Designing a minibinder against a DUF2087 domain

The binder covers a patch of a DUF2087 domain-containing protein from Tissierellia, made of parts of its helices, nearby loops and a short stretch of strand. This surface is rich in lysine and arginine, with aspartates, a glutamine and aromatic rings among them. Every structure and binding effect described here is a model prediction, not an experimental finding.

The target sequence, which may be one domain of the protein, is: MEFNKDKWIKDGMIVNMPKKQKDKYELFVYLASICFDERKYTEKEINEILKKYYADYCYLRRSMVDFRLLKRTDDGSEYFFDKSVLD

The starting binder, 91 residues long, is: GNKKELLDFIKNSEDKKEEIAKIALKFLNKRKEGKEGQYTFMDVMEKVQELFAEEEDAEDALEEFLYNLDEIAHDPSLLEEVRKELKKILQ

The two are predicted to dock like this:
């Protein structure tokens, strides 16, 4: 079950955003696994981390919440990554 | 575009039209309210996959629906336009 990042990522940047939801999920799982530790983050911290991988980092941030890779509080003050989703 | 394709899929879903419209509207409402964590895109995917579980040949149509919904969710003006249309469908 090997994810092939080279289809979507070149020189550390997403150059080709997948259209199929399965492909998006696999890409975002990969990104979350290399970007985050199991700790609380502010939205600003998440943005600064994700902007290194894609110009529309707000899209990435929202998508990672949508795919349950990041959890956020209702007021958006805290984000959390639960590494158990990687297994 | 994304709005027309999504709405056409919903309107052509026959007996499932109202359920799909409710699922999509709930998702977009939470997005508008800034409460994305309470009803996520994964929740939508699970619900629509369950709704079409016995429909063979639905896989490609569902992929298009999910793609269009995701694109709409990231465009505030489209999100609001689609929310209004979904409310009309459910009246």
């Amino acid at each position: 079950m090997e994810f092939n990042k080279d289809k979507w990522i070149k020189d550390g940047m997403i150059v080709n955003m997948p259209k199929k939801q399965k492909d998006k999920y696999e890409l975002f799982v990969y990104l979350a696994s290399i970007c985050f530790d199991e700790r609380k983050y502010t939205e600003k911290e998440i943005n600064e981390i994700l902007k290194k991988y894609y110009a529309d980092y707000c899209y990435l941030r929202r998508s990672m919440v949508d795919f349950r890779l990041l959890k956020r509080t209702d007021d958006g003050s805290e984000y959390f990554f639960d590494k158990s989703v990687l297994d | 575009g994304n709005k027309k394709e999504l709405l056409d899929f919903i309107k052509n879903s026959e007996d499932k039209k109202e359920e799909i419209a409710k699922i999509a509207l709930k998702f977009l409402n939470k997005r508008k309210e800034g409460k994305e964590g309470q009803y996520t895109f994964m929740d939508v995917m699970e619900k629509v996959q369950e709704l079409f579980a016995e429909e063979e040949d639905a896989e490609d149509a569902l992929e298009e629906f999910l793609y269009n919904l995701d694109e709409i969710a990231h465009d505030p003006s489209l999100l609001e336009e689609v929310r209004k249309e979904l409310k009309k469908i459910l009246q």

In the starting model, the binder's second helix and the following loop face the target's R62, D66, R72 and D74. Its third helix lies against the target's Q21, D66, F67 and R68, and its fourth reaches K19, Q21, K24 and Y59. Edits always refer to the binder. Each design is made from the current lead, the best binder so far, and compared with it.

The first design is I20V+E54G, and its predicted affinity for the target improves. Position 20 is in the second helix and position 54 in a loop, and neither makes steady contact with the target before or after. Valine is a smaller hydrophobic residue and glycine frees the backbone, so the effect may come through the binder's own fold, but the contacts do not explain it. Both edits are carried forward.

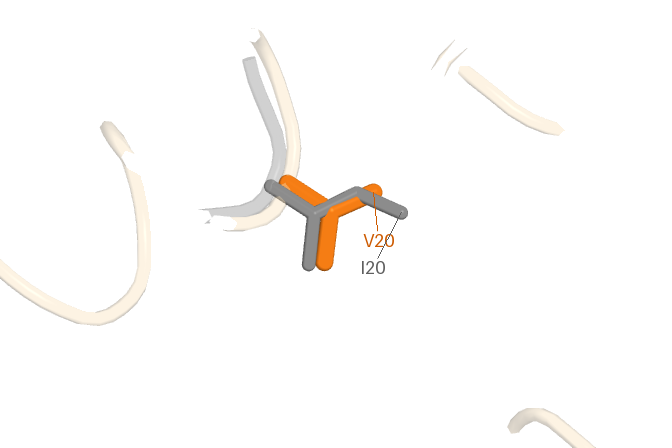
Close-up of I20V, with no target residue near enough to draw; in the close-ups the old side chain is gray, the new one orange and target residues blue. Only one of the repeated predictions is pictured each time, with dashes for its possible hydrogen bonds; the description keeps to bonds found in a majority of the models.

Relative to the current lead, G34R+E63Y makes the predicted interaction much weaker. In the lead, G34 in the loop forms a backbone hydrogen bond with the target's R72. E63, in the fourth helix, rests against the target's K20 and hydrogen bonds to the backbone of Q21. The edited binder cannot be placed reliably, so there are no new contacts to read. Adding a positive charge and removing a negative one near basic residues may both hurt, but their effects cannot be separated.

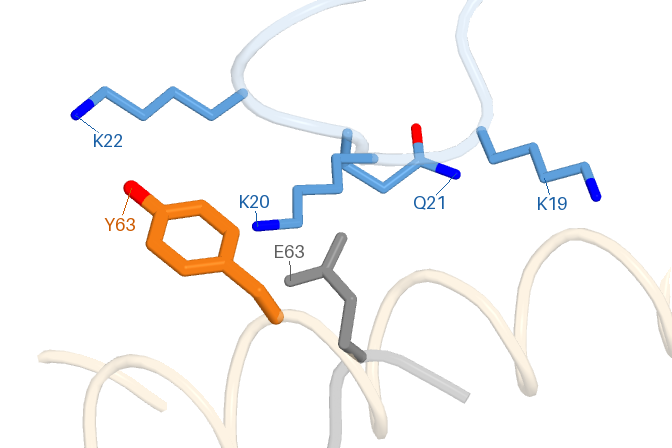
Close-up of E63Y with the target's K19, K20, Q21 and K22.

After F27Y, predicted binding improves greatly. F27, in the second helix, only grazes the target's D66. Tyrosine keeps the ring and adds a hydroxyl, and it both lies against D66 and hydrogen bonds to it. Supplying a donor to this carboxylate is the likely source of the gain. The binder's F41 also gains a main-chain-to-main-chain hydrogen bond with D66, and the binder's D70 no longer sits close to that like charge. This design becomes the current lead.

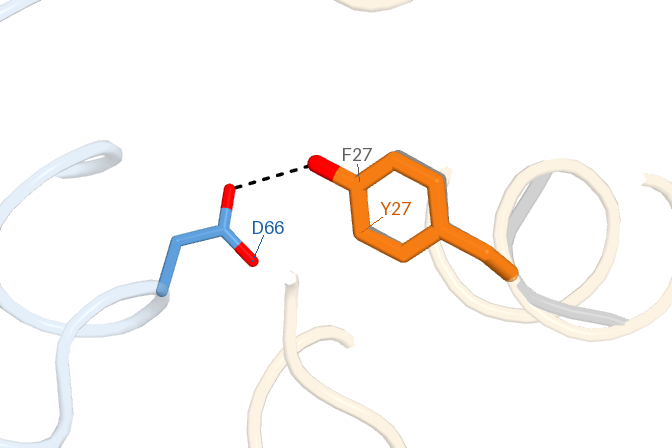
Close-up of F27Y with the target's D66.

The R31Y design is expected to bind far less tightly than the current lead. R31, also in the second helix, forms a salt bridge with the target's D66, although it lies near the positive R62. Tyrosine rests against R62 but loses the bridge, and the binder's G34 loses its bond to the target's R72. The arginine's pairing with D66 appears to be worth more than any repulsion from R62 costs.

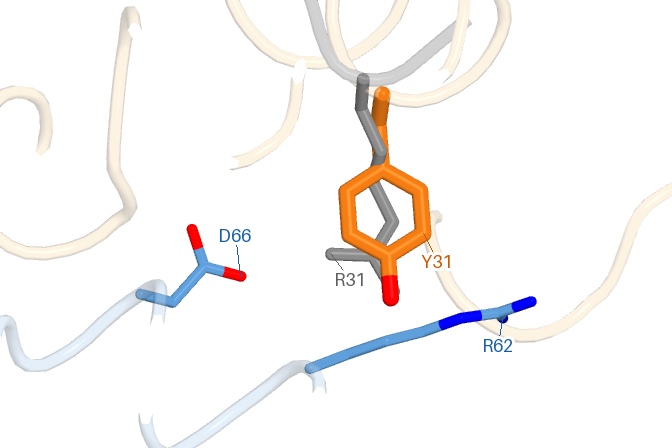
Close-up of R31Y with the target's R62 and D66.

Next comes Q38K+D70S, and predicted affinity stays about the same. In the loop, lysine turns the hydrogen bond from Q38 to the target's D74 into a salt bridge. In the fourth helix, D70 has a salt bridge with the target's K24 and a hydrogen bond to Y59, whereas the short serine only brushes these residues and Q21. A gain may offset a loss, or both edits may matter little. Neither is kept.

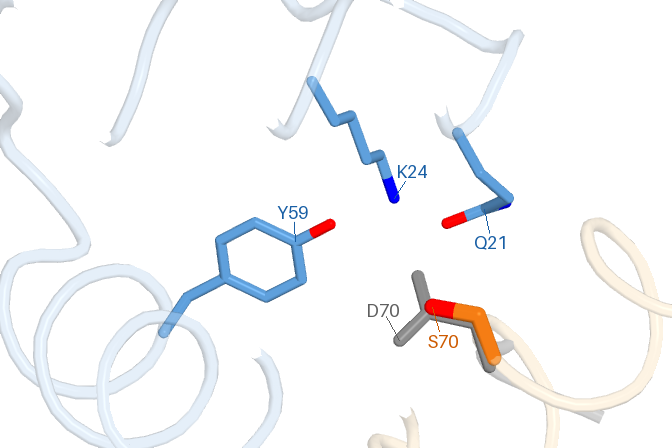
Close-up of D70S with the target's Q21, K24 and Y59.

Against the current lead, R31Y+Q38K makes the modelled interaction much weaker. The edits replace the residues that pair with the target's D66 and D74, and no dependable complex emerges. R31Y alone already causes a large predicted loss, so it is the likelier cause, and lysine at 38 does not rescue it.

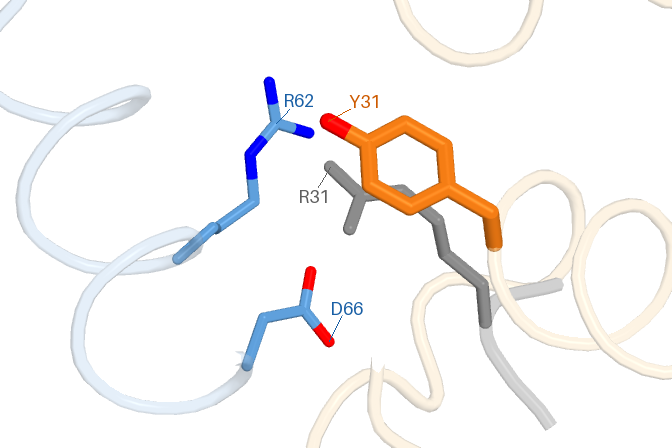
Close-up of R31Y with the target's R62 and D66.

With D15G+K30A, predicted binding deteriorates. Position 15 is in a loop and position 30 in the second helix, and neither the old nor the new residues hold a contact with the target. The main-chain pairing between the binder's F41 and the target's D66 disappears. Removing these charged side chains may subtly shift the binder, but the contacts give no direct explanation.

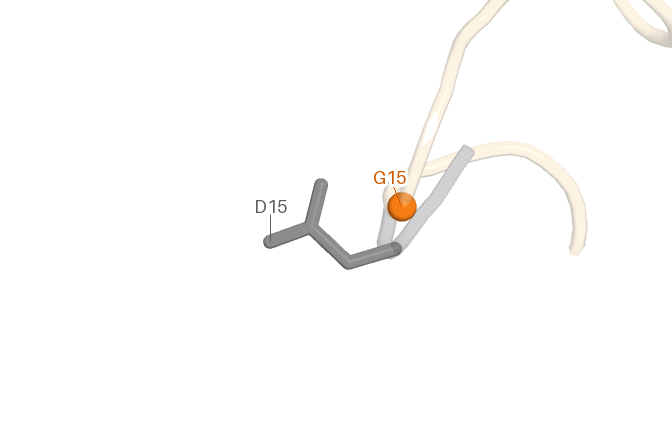
Close-up of D15G, with no target residue near enough to draw.

The F41Y design is predicted to bind far less tightly than the current lead. F41, in the third helix, lies against the target's Q21 and D66 and bonds to D66 through its backbone. Tyrosine adds a hydrogen bond to Q21 and touches F67, but the main-chain pairing with D66 goes. The binder's M45, E63 and L66 also lose their packing against the target's F67, K20 and Q21, respectively. The larger, more polar ring may fit poorly here, so a new hydrogen bond is no guarantee of a better design.

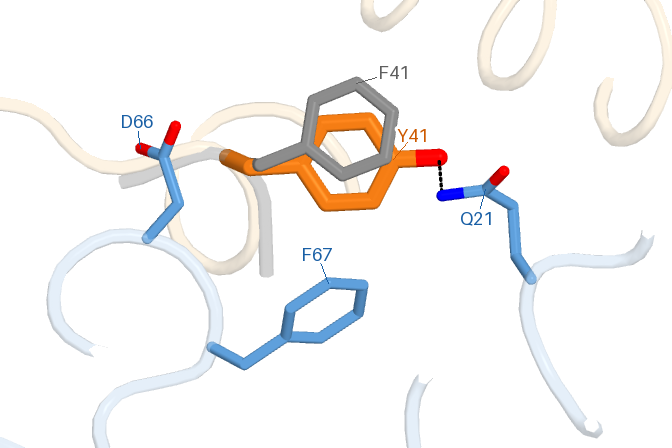
Close-up of F41Y with the target's Q21, D66 and F67.

The next design is R31L+E36H, and its predicted affinity worsens. Leucine rests against the target's R62 and gives up the salt bridge with D66. In the loop, E36 bridges the target's R62 and R72, whereas histidine simply lies against R62 and V65. The binder's D70 gains a salt bridge with R62 and its A73 a backbone hydrogen bond to it, while F41 loses its main-chain pairing with D66. These gains apparently fall short of the losses, though neither edit can be singled out.

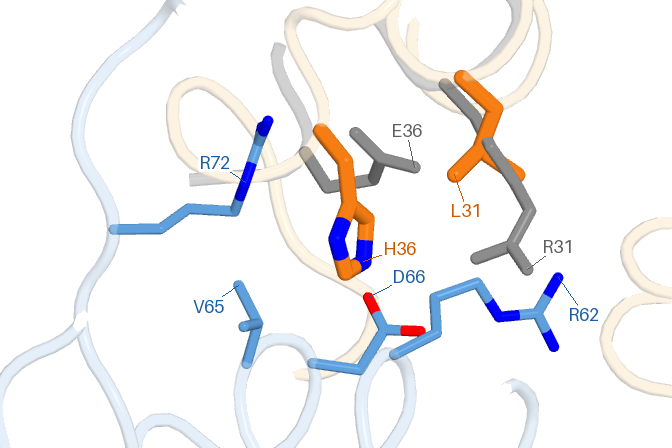
Close-up of R31L+E36H with the target's R62, V65, D66 and R72.

Compared with the current lead, Q38N weakens the predicted interaction. Asparagine has the same amide on a shorter side chain and still hydrogen bonds to the target's D74, but the binder's F41 loses its main-chain pairing with the target's D66. Perhaps the shorter reach pulls on the loop, which would fit the longer lysine being tolerated alongside D70S.

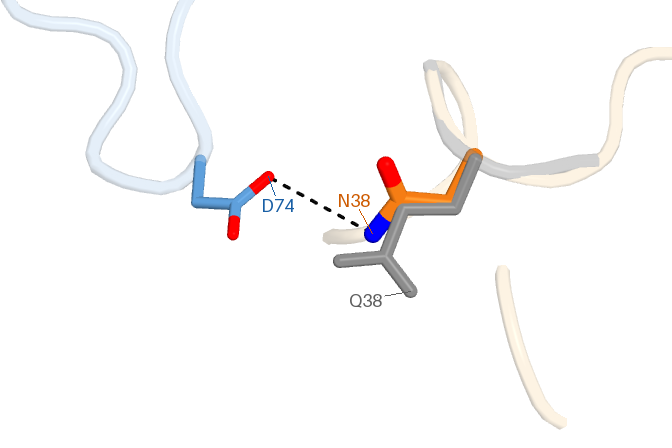
Close-up of Q38N with the target's D74.

After F41M, modelled binding deteriorates. Methionine keeps the backbone bonds and packing with the target's D66 but loses the ring's contact with Q21. The binder's M45 leaves the target's F67, and its D70 comes close to the like-charged D66. A flexible chain may fill this space less well than phenylalanine does.

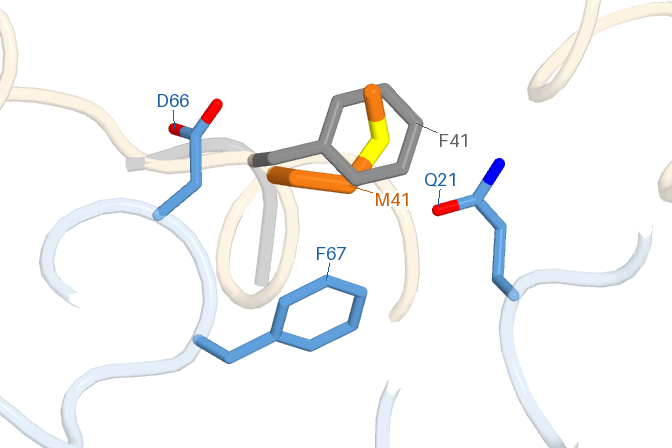
Close-up of F41M with the target's Q21, D66 and F67.

The E46Q design is expected to bind far less tightly than the current lead. E46, in the third helix, forms a salt bridge with the target's R68, and glutamine makes no lasting contact at all. Because the side chains are nearly the same shape, this comparison points to the negative charge as the important feature.

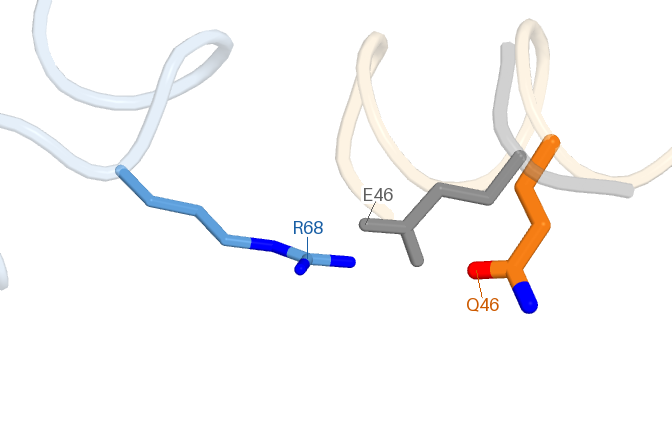
Close-up of E46Q with the target's R68.

The following design is E46K, and predicted affinity worsens sharply. Lysine puts a positive charge where glutamate paired with the target's R68, and the model finds no trustworthy arrangement for the complex. Repulsion may add to the loss of the bridge, consistent with a need for an acid here.

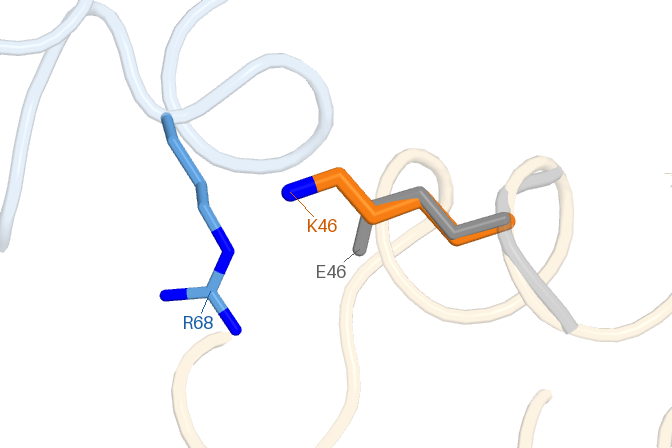
Close-up of E46K with the target's R68.

Relative to the current lead, E36R+Y67D makes the predicted interaction much weaker. The first edit reverses the charge facing the target's R62 and R72, and the second removes a fourth-helix ring that lies against the target's K19. The binder's position becomes uncertain. Repulsion among arginines is plausible, but the lost ring could also contribute.

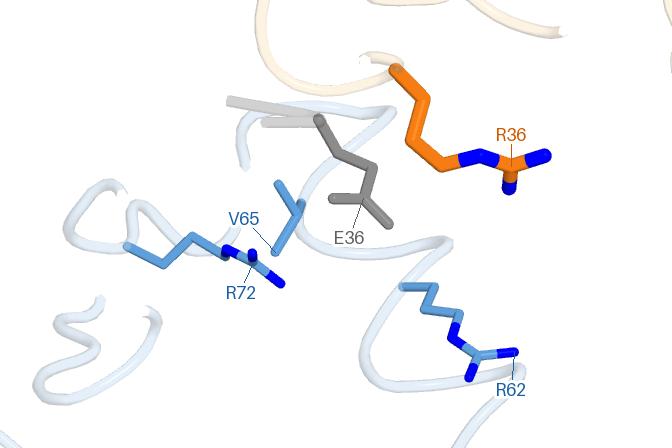
Close-up of E36R with the target's R62, V65 and R72.

With F41L+L66Y, predicted binding improves. Leucine at 41 keeps its packing and a backbone hydrogen bond with the target's D66, but gives up the main-chain pairing and the contact with Q21. Tyrosine at 66, in the binder's fourth helix, lies against the target's Q21 as leucine did. The binder's M45 and E63 lose their packing against the target's F67 and K20, and D70 nears the target's D66.

Similar losses appear in designs that fare worse, so they cannot by themselves decide the outcome, and the contacts do not explain this gain. A smaller residue at 41 may complement a larger one at 66 around the target's Q21, but neither edit is tested alone. Both enter the current lead.

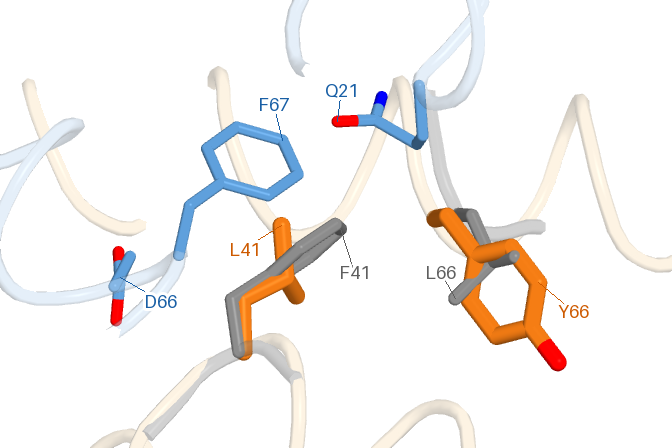
Close-up of F41L+L66Y with the target's Q21, D66 and F67.

The E36P+H74N design is expected to bind about as well as the current lead. Proline gives up the salt bridges with the target's R62 and R72 but rests against R72. Asparagine, in the fourth helix, lies against the target's Y59 as histidine did. The charge at 36 thus seems dispensable in this setting, perhaps because proline steadies the loop or the other edit compensates. The lead is unchanged.

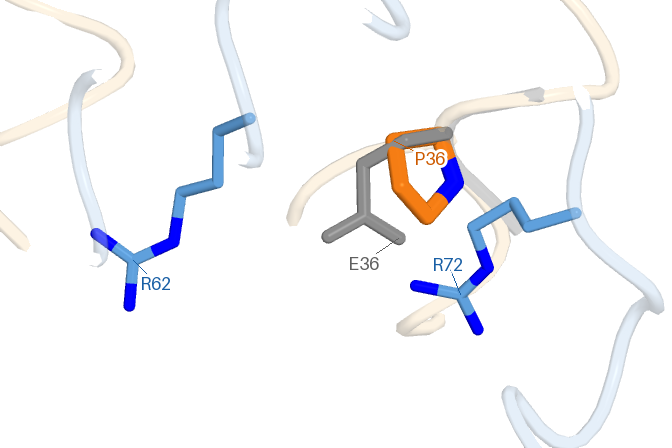
Close-up of E36P with the target's R62 and R72.

Next is R31N+M42E, and predicted affinity worsens sharply. Asparagine cannot form the arginine's salt bridge with the target's D66. M42, in the third helix, pairs its backbone with that of D66 and lies against the target's F67 and R68, so glutamate brings a charge to a partly hydrophobic spot near an acid. No reliable complex is obtained, and either edit could be responsible.

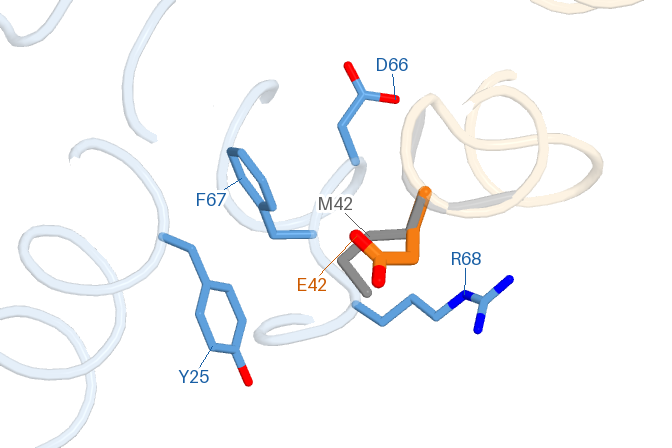
Close-up of M42E with the target's Y25, D66, F67 and R68.

The best design overall carries I20V+F27Y+F41L+E54G+L66Y. It is predicted to bind far better than the starting binder, and its interface is modelled with confidence.

Its sequence is: GNKKELLDFIKNSEDKKEEVAKIALKYLNKRKEGKEGQYTLMDVMEKVQELFAGEEDAEDALEEFYYNLDEIAHDPSLLEEVRKELKKILQ

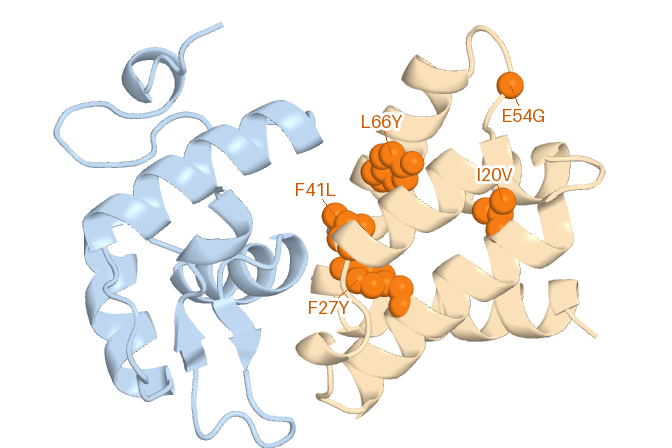
The final complex, with the target pale blue, the binder pale orange and side chains that differ from the start shown as orange spheres.

The predictions favor a binder built around the target's D66 and R68. For D66, they favor a tyrosine donor at binder position 27, arginine at 31, and backbone hydrogen bonds from 41 and 42. For R68, they favor an acid at 46, accompanied by D43, which is never varied. These edits give the clearest evidence, since 27, 31 and 46 are each changed alone.

Near the target's Q21, the favored arrangement is a nonpolar residue at 41, best seen as leucine together with tyrosine at 66. Position 38 seems to need a long donor to reach the target's D74. The binder's G34, M42, E63 and Y67 are worth keeping, though each is changed only in a pair, while 36, 70 and 74 tolerate some paired substitutions. The predictions argue against replacing R31, neutralizing or reversing E46, putting tyrosine or methionine alone at 41, and shortening Q38 to asparagine. Less firmly, they argue against adding positive charge opposite the target's R62 and R72.